# Designing a nanobody against a Moraxella Arm DNA-binding domain-containing protein

Target sequence: MIEVKTDKQIIALKADQKEYHAKVHGKPRLSIRVRATKKGETKEWVYRYTKNGHTHKEFLGNYPTVSMAMAFDKWQELNELISKDIDPKTHYAKQAKEKERQKKINSALSVWRGQKHSRGAKKTR

Starting nanobody, the binder (numbered sequentially, as is the target): QVQLVESGGALVQPGGSLRLSCAASGFTLSDGILRWYRQAPGKEREWVAGMDGFNGSTSYEDSVKGRFTISRDDARNTVYLQMNSLKPEDTAVYYCNVDIFGDYWGQGTQVTVSS

Modelled complex:
């Protein structure tokens, strides 16, 4: 299996007839999936784990948009979840719902504060 | 080839202690997510303890926290579960597990806590 350690090595990966994975040196369960596309190729960070006897993949985004440093941070976070027997898919789904709820609250507070301030300024005339 | 062999399961009295061993081969412990599970008769297998092999961080299921300790010996490539203050509800087959490039299990070792 091809192994990569540096950005130069990742950049050098080329599409083939079939998709392939290059494992990341020193980061078990982390790989880059190289696929040919109509417009060229994609290099996608993949974290692979096992849950209830089934292999699962967590896609972490495309290189270079997701840098090596960002991928390594995500790798460490996923290791923590897996060690606690926490399903990453469930964990991230819960986080996404909470983030969206907070965004709606903050947006509503911003609008309410703007309306109150405008009304108050008018009345203090 | 990744292989895990558990040993150390025994019959012990309530309040007793026991250390389980999991001899690993085919990978370096620092590369794995290391875990212990248990399965009592008629029950689903449950997670007991885990260790991130990379940084040594450990975690425990609530009912065993403070009584059980996961540890390892890198020189012997062996994972341990030290079990103290054993209770009848700890009776189960205990399994060593690793996730590295696949999910690998040992054969299990029987722990029985009975007076």
């Amino acid at each position: 299996m091809i192994e990569v350690k540096t950005d130069k090595q990742i950049i050098a990966l080329k599409a083939d007839q079939k998709e392939y994975h290059a494992k990341v040196h020193g980061k078990p369960r982390l790989s880059i999936r190289v696929r040919a596309t109509k417009k060229g190729e994609t290099k996608e960070w993949v974290y692979r784990y096992t849950k209830n006897g089934h292999t699962h993949k967590e896609f972490l985004g495309n290189y270079p948009t997701v840098s090596m440093a960002m991928a390594f941070d995500k790798w460490q976070e996923l290791n923590e979840l897996i060690s606690k027997d926490i399903d990453p898919k469930t964990h991230y789904a819960k986080q996404a719902k909470e983030k969206e709820r907070q965004k709606k609250i903050n947006s509503a507070l911003s609008v309410w504060r703007g309306q109150k301030h405008s009304r108050g300024a008018k009345k203090t005339r | 080839q990744v292989q895990l062999v558990e040993s150390g399961g025994a019959l012990v009295q309530p309040g007793g202690s026991l250390r389980l061993s999991c001899a690993a081969s085919g990978f370096t412990l620092s590369d794995g997510i290391l875990r212990w599970y248990r399965q009592a008769p008629g029950k689903e297998r449950e997670w007991v303890a885990g260790m991130d092999g990379f940084n040594g961080s450990t975690s425990y299921e609530d009912s065993v926290k403070g009584r059980f300790t996961i540890s390892r010996d890198d020189a012997r490539n062996t994972v341990y579960l030290q079990m103290n203050s054993l209770k009848p509800e700890d009776t189960a087959v205990y399994y060593c597990n690793v996730d590295i490039f696949g999910d690998y299990w040992g054969q299990g070792t029987q722990v029985t806590v009975s007076s």

All structures here are computed, and so is every verdict on whether binding rises, falls or holds; nothing was measured.

## Step 1

Q: What does S59Y, in the binder's CDR2, do?

A: It is expected to enhance affinity, and the variant becomes the incumbent, the best design so far. Serine rests against target K84 alone, while tyrosine also reaches E80 and S83 on the same helix. The ring's broader coverage probably explains the gain.

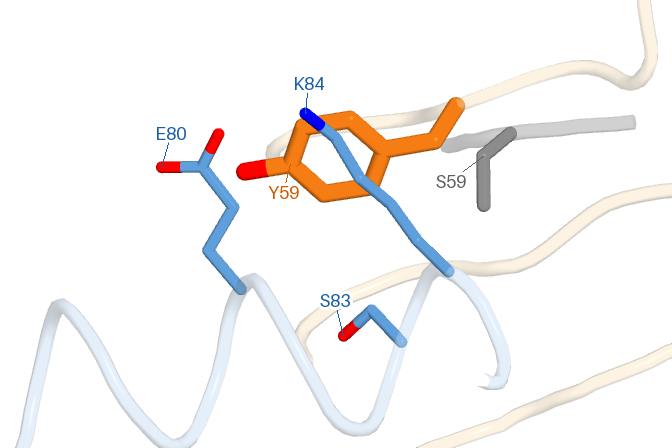
S59Y beside target E80, S83 and K84, with the old side chain gray, the new one orange and target residues blue. Here and below, any dashes link polar atoms that lie close in one sampled model; a bond that most other predictions lack is treated as absent in the text.

## Step 2

Q: How does the binder fare with I33N+F54L+N55L, in CDR1 and CDR2?

A: It is a much poorer predicted binder. I33 nestles among target R29, N79, I82 and S83, whereas the polar asparagine only grazes three of them. The pose shifts: L54 lies on target P28 instead of W75, and L55 touches both. Binder D52 gains a salt bridge to target R29, but binder D31 loses its hold on P28 and R29. Losing the greasy side chain at 33 is one plausible cause.

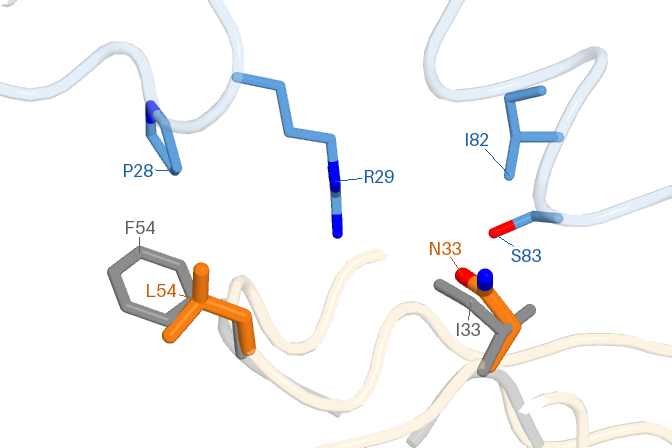
I33N and F54L near target P28, R29, I82 and S83, with the old binder laid onto the new pose.

## Step 3

Q: What follows from I33L+Y59S, in CDR1 and CDR2?

A: Predicted binding falls sharply, and no reliable pose emerges. Y59S gives up the ring that covers target E80, S83 and K84, but merely restores the starting residue. That casts suspicion on leucine at 33, which is as hydrophobic as isoleucine but branches differently.

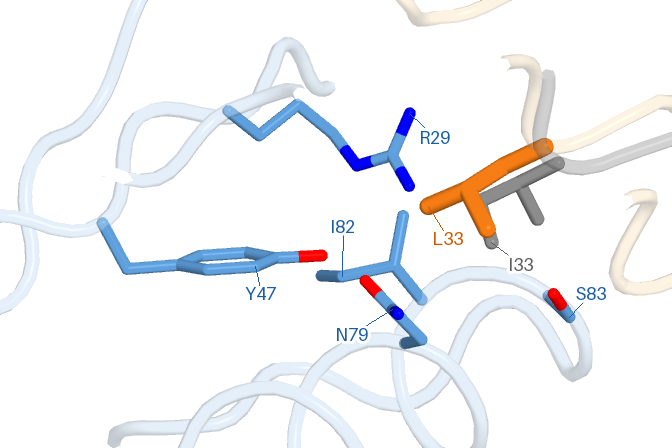
I33L among target R29, N79, I82 and S83.

## Step 4

Q: And R35I+I100V, in CDR1 and CDR3?

A: The variant is far inferior by the score and cannot be placed with confidence. Binder R35 touches target S83 and hydrogen-bonds to the backbone of I82, which an isoleucine side chain cannot do. Since binder I100 only brushes target R29, the arginine seems the greater loss.

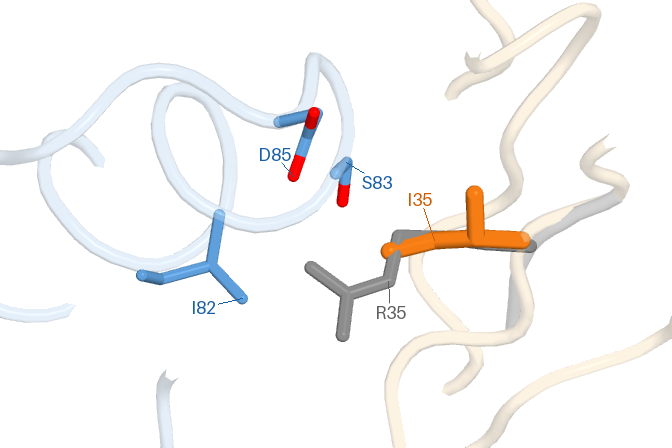
R35I near target I82, S83 and D85, with the variant laid onto the earlier design's pose.

## Step 5

Q: What happens with G50L in CDR2 and D99T+I100S in CDR3?

A: Together they are predicted to diminish binding greatly, and the pose is uncertain. In the incumbent, D99 makes hydrogen bonds with target R29 and T50, and G50 lies just by target S83. Leucine may crowd that spot, but the three effects cannot be separated.

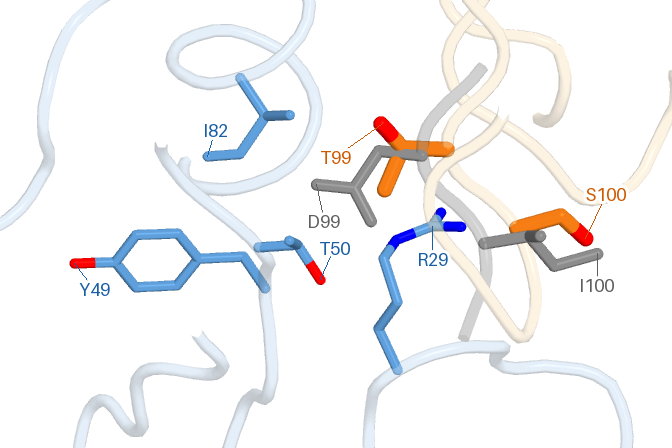
D99T and I100S near target R29, Y49, T50 and I82, with the variant laid onto the earlier design's pose.

## Step 6

Q: Where does G32S+I100R, in CDR1 and CDR3, leave the design?

A: It is expected to reduce affinity. Both old residues skim target R29, and neither replacement keeps a steady contact. Binder F54 picks up target G26 and P28, but binder D99 loses both hydrogen bonds and I33 leaves target N79. A second arginine near R29 may unsettle CDR3.

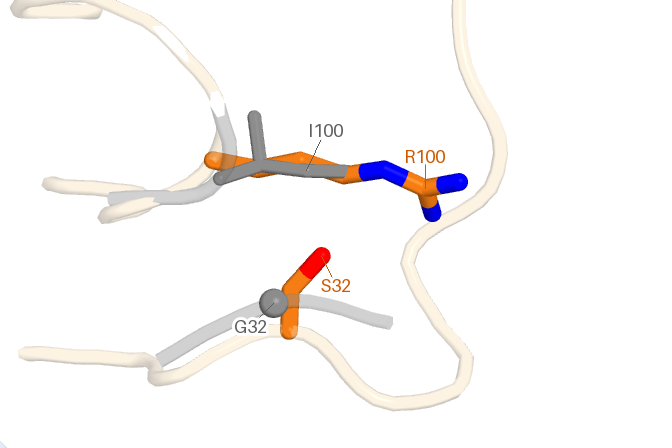
I100R and G32S, with the old binder laid onto the new pose and no target residue close enough to draw.

## Step 7

Q: What comes of F54Y+D99E, in CDR2 and CDR3?

A: This is a better predicted binder and the new incumbent. Y54 stays against target W75, as phenylalanine did. E99 keeps the hydrogen bonds to target R29 and T50 and, being one carbon longer, also lies against Y49, T50 and I82. That reach may be the benefit, though neither substitution is tested alone.

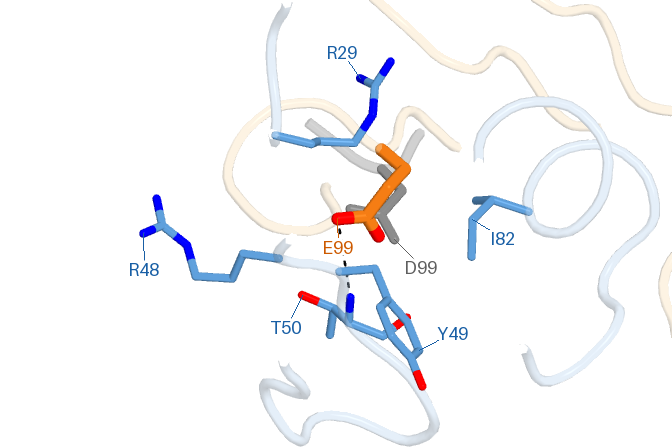
D99E among target R29, Y49, T50 and I82.

## Step 8

Q: How does Y59W, in CDR2, compare with the incumbent?

A: It is far inferior by the score, with no trustworthy pose. Tyrosine fits across target E80, S83 and K84, and the wider double ring may not. With serine also inferior, this spot seems to favor an intermediate size.

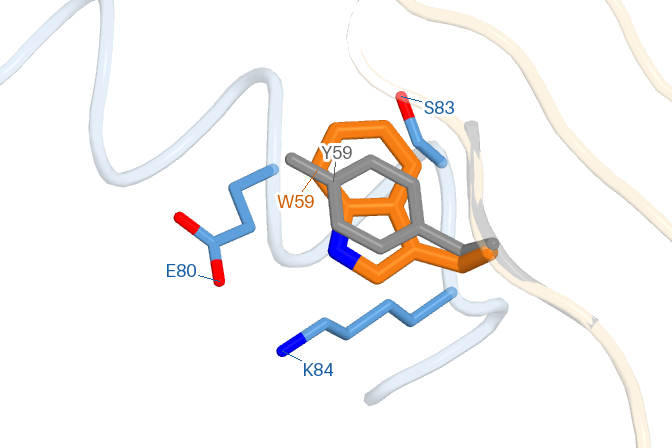
Y59W near target E80, S83 and K84, with the variant laid onto the earlier design's pose.

## Step 9

Q: What about three CDR2 substitutions, D52K+Y54R+Y59H?

A: They are expected to reduce affinity substantially. K52 forms a salt bridge with target E80, to which binder H59 and S57 also hydrogen-bond. But R54 abandons target W75, and H59 keeps K84 while losing S83. The new polar links apparently do not repay the lost aromatic packing.

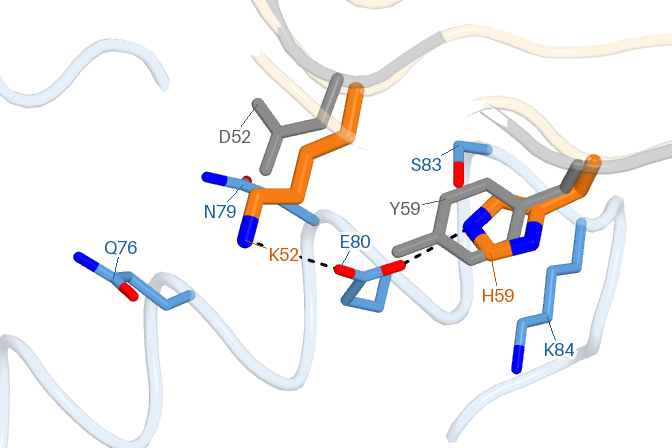
Y59H and D52K beside target N79, E80, S83 and K84.

## Step 10

Q: How does Y54Q+E99D+D103Y, in CDR2 and CDR3, turn out?

A: The result is a much poorer predicted binder. Q54 still meets target W75, though without a ring, and Y103 touches target T50 as aspartate did. D99 retains only the hydrogen bond to the T50 backbone, giving up the bond to target R29 and the packing on Y49, T50 and I82. That retreat probably contributes.

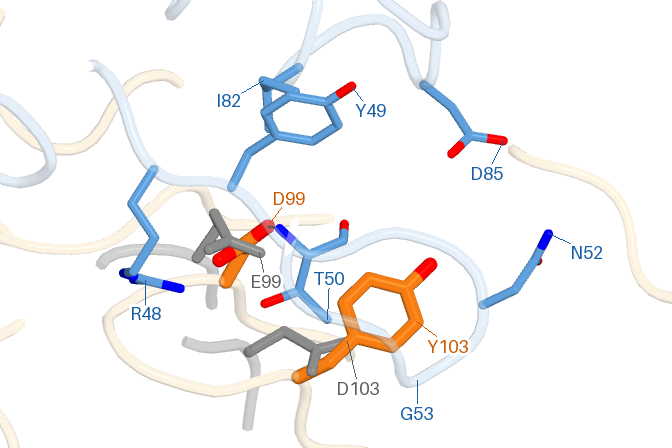
E99D and D103Y near target Y49, T50, N52 and I82.

## Step 11

Q: What is the effect of D31E+E99I+F101I, in CDR1 and CDR3?

A: The combination is predicted to boost binding and takes over as incumbent. E31 lets go of target P28 but keeps its backbone bond to R29. I99 keeps target R29 and Y49 while releasing T50 and I82. Where F101 hardly reached target R48, I101 leans on R29 and pairs backbone to backbone with T50.

Binder I100 adds a backbone bond to target R29, and binder D103 engages target K51 and N52. Isoleucine favors extended backbones, which may help CDR3 align with the target strand, but no single substitution can take the credit.

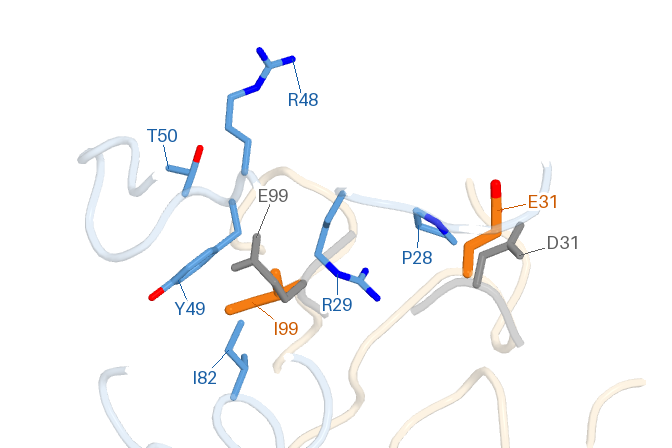
E99I and D31E near target P28, R29, Y49, T50 and I82.

## Step 12

Q: What does Y54K+I99Y, in CDR2 and CDR3, bring?

A: A large drop in predicted affinity. K54 still touches target W75 but lacks the hydrogen bond that Y54 now makes to target K27, and it brings positive charge near that lysine. Y99 contacts target R29, Y49, T50 and I82, yet loses its backbone bond to R29. Binder D52, I101 and D103 also lose packing, so the ring may displace its neighbors.

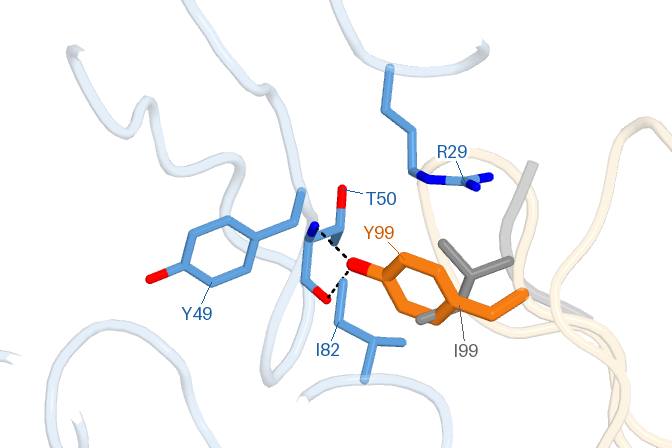
I99Y among target R29, Y49, T50 and I82.

## Step 13

Q: How does G102Q, in CDR3, affect the binder?

A: Predicted binding is essentially unchanged, and the incumbent stays. Glutamine rests on target T50, which glycine scarcely reached, and binder D103 gains a backbone bond there. However, binder I101 leaves target R29, and binder R35 nears the like-charged target K51. The gains and losses seem to cancel.

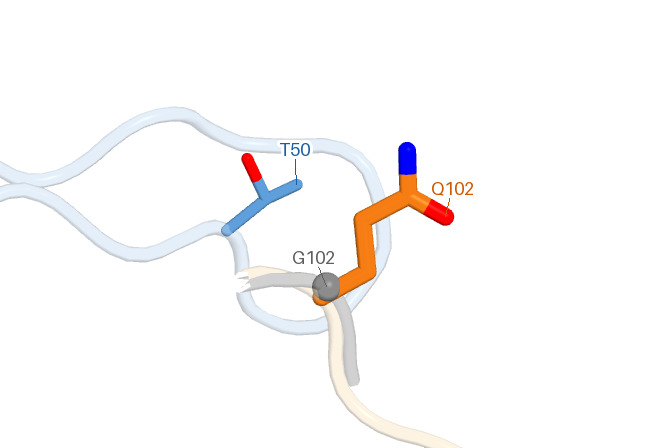
G102Q beside target T50.

## Step 14

Q: And G32H+I33A, both in CDR1?

A: The pair is far inferior by the score and yields no dependable pose. Alanine is too short to fill the space that I33 occupies among target R29, N79, I82 and S83. Histidine in place of a flexible glycine may also strain the loop.

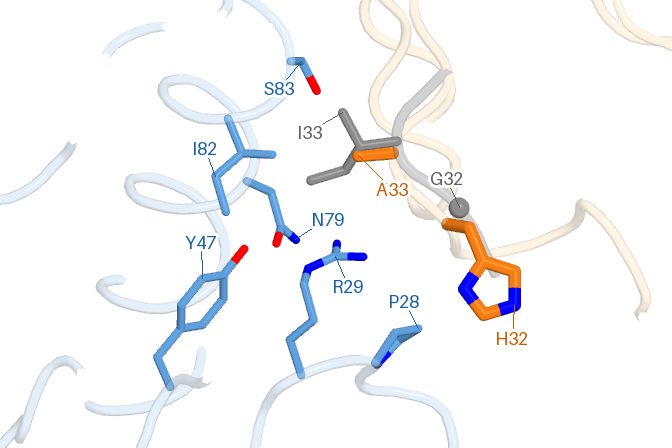
I33A and G32H near target P28, R29, N79, I82 and S83.

## Step 15

Q: What results from I33M+Y54W, in CDR1 and CDR2?

A: It is predicted to diminish binding. M33 touches the same four target residues as isoleucine, and W54 stays on target W75 but loses the bond to K27. Binder D52 leaves target N79, and binder I99 trades its bond to R29 for contact with I82. The lost hydrogen bonds may outweigh the retained packing.

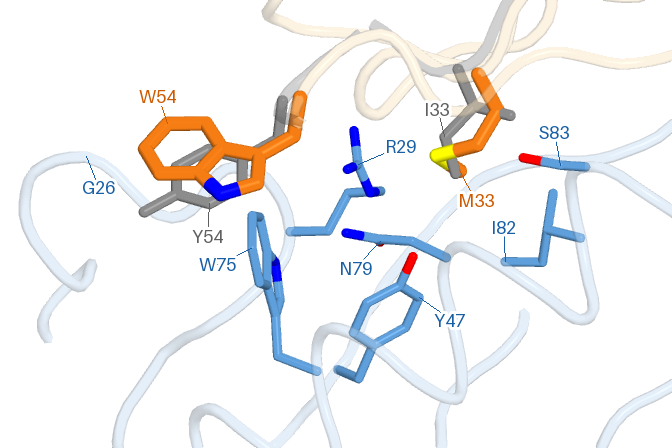
I33M and Y54W near target R29, W75, N79, I82 and S83.

## Step 16

Q: How does G50P+D52N+Y59S, all in CDR2, fare?

A: It is expected to reduce affinity markedly. P50 presses on target S83 and binder S57 bonds to target E80, but N52 loses N79 and S59 only grazes K84. Binder R35 and W47 lose packing on target I82 and S83, respectively. The grip on the helix appears to loosen, consistent with step 1.

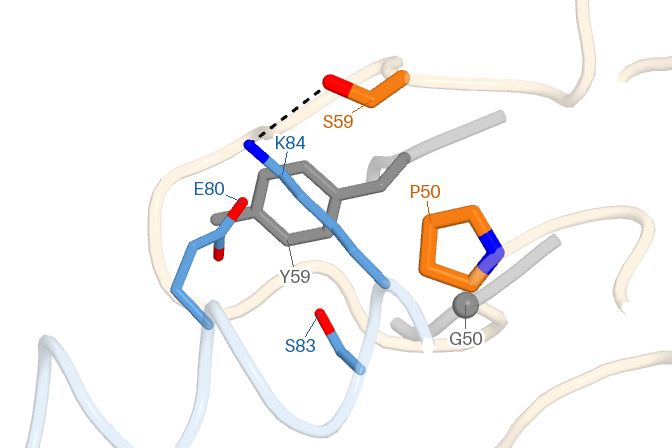
Y59S and G50P beside target E80, S83 and K84.

## The best design

The incumbent from step 11 is the best overall. It carries D31E+F54Y+S59Y+D99I+F101I, has a confidently modelled interface and is a far better predicted binder than the start.

Final sequence: QVQLVESGGALVQPGGSLRLSCAASGFTLSEGILRWYRQAPGKEREWVAGMDGYNGSTYYEDSVKGRFTISRDDARNTVYLQMNSLKPEDTAVYYCNVIIIGDYWGQGTQVTVSS

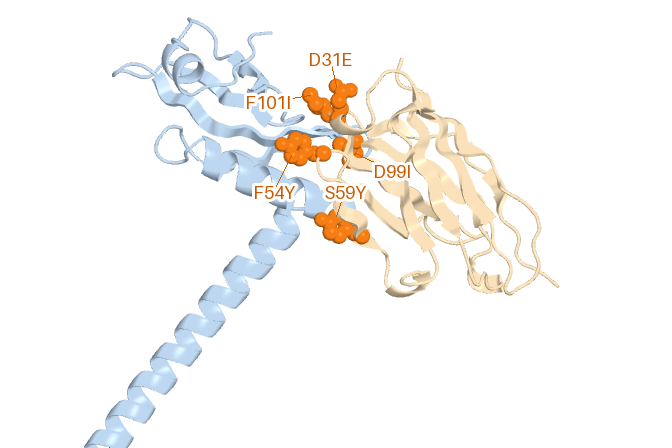
The final complex, with the target pale blue, the binder pale orange and side chains that differ from the start as orange spheres.

## What this target wants

Along the target's N79 to K84 helical stretch, the predictions favor isoleucine at binder position 33, arginine at 35 and tyrosine at 59. Framework Y37 and W47, never varied, hold target S83 to D85, and binder R35 adds a salt bridge to D85. Binder D52 touches target N79, while tyrosine at 54 offers a ring for target W75 and a hydroxyl suited to K27.

At target R29 and the Y49 to N52 segment, the predictions favor backbone hydrogen bonds, supplied by binder E31 and the isoleucines at 99 to 101, with D103 reaching the backbone of target N52. Binder position 102 tolerates glutamine without benefit.

The predictions disfavor serine or tryptophan at binder position 59. They also disfavor variants that replace I33 or R35, remove the ring at 54 or enlarge G32 or G50, although those substitutions come only in combinations. A new salt bridge or extra contact is not expected to help when it costs the existing packing and backbone bonds.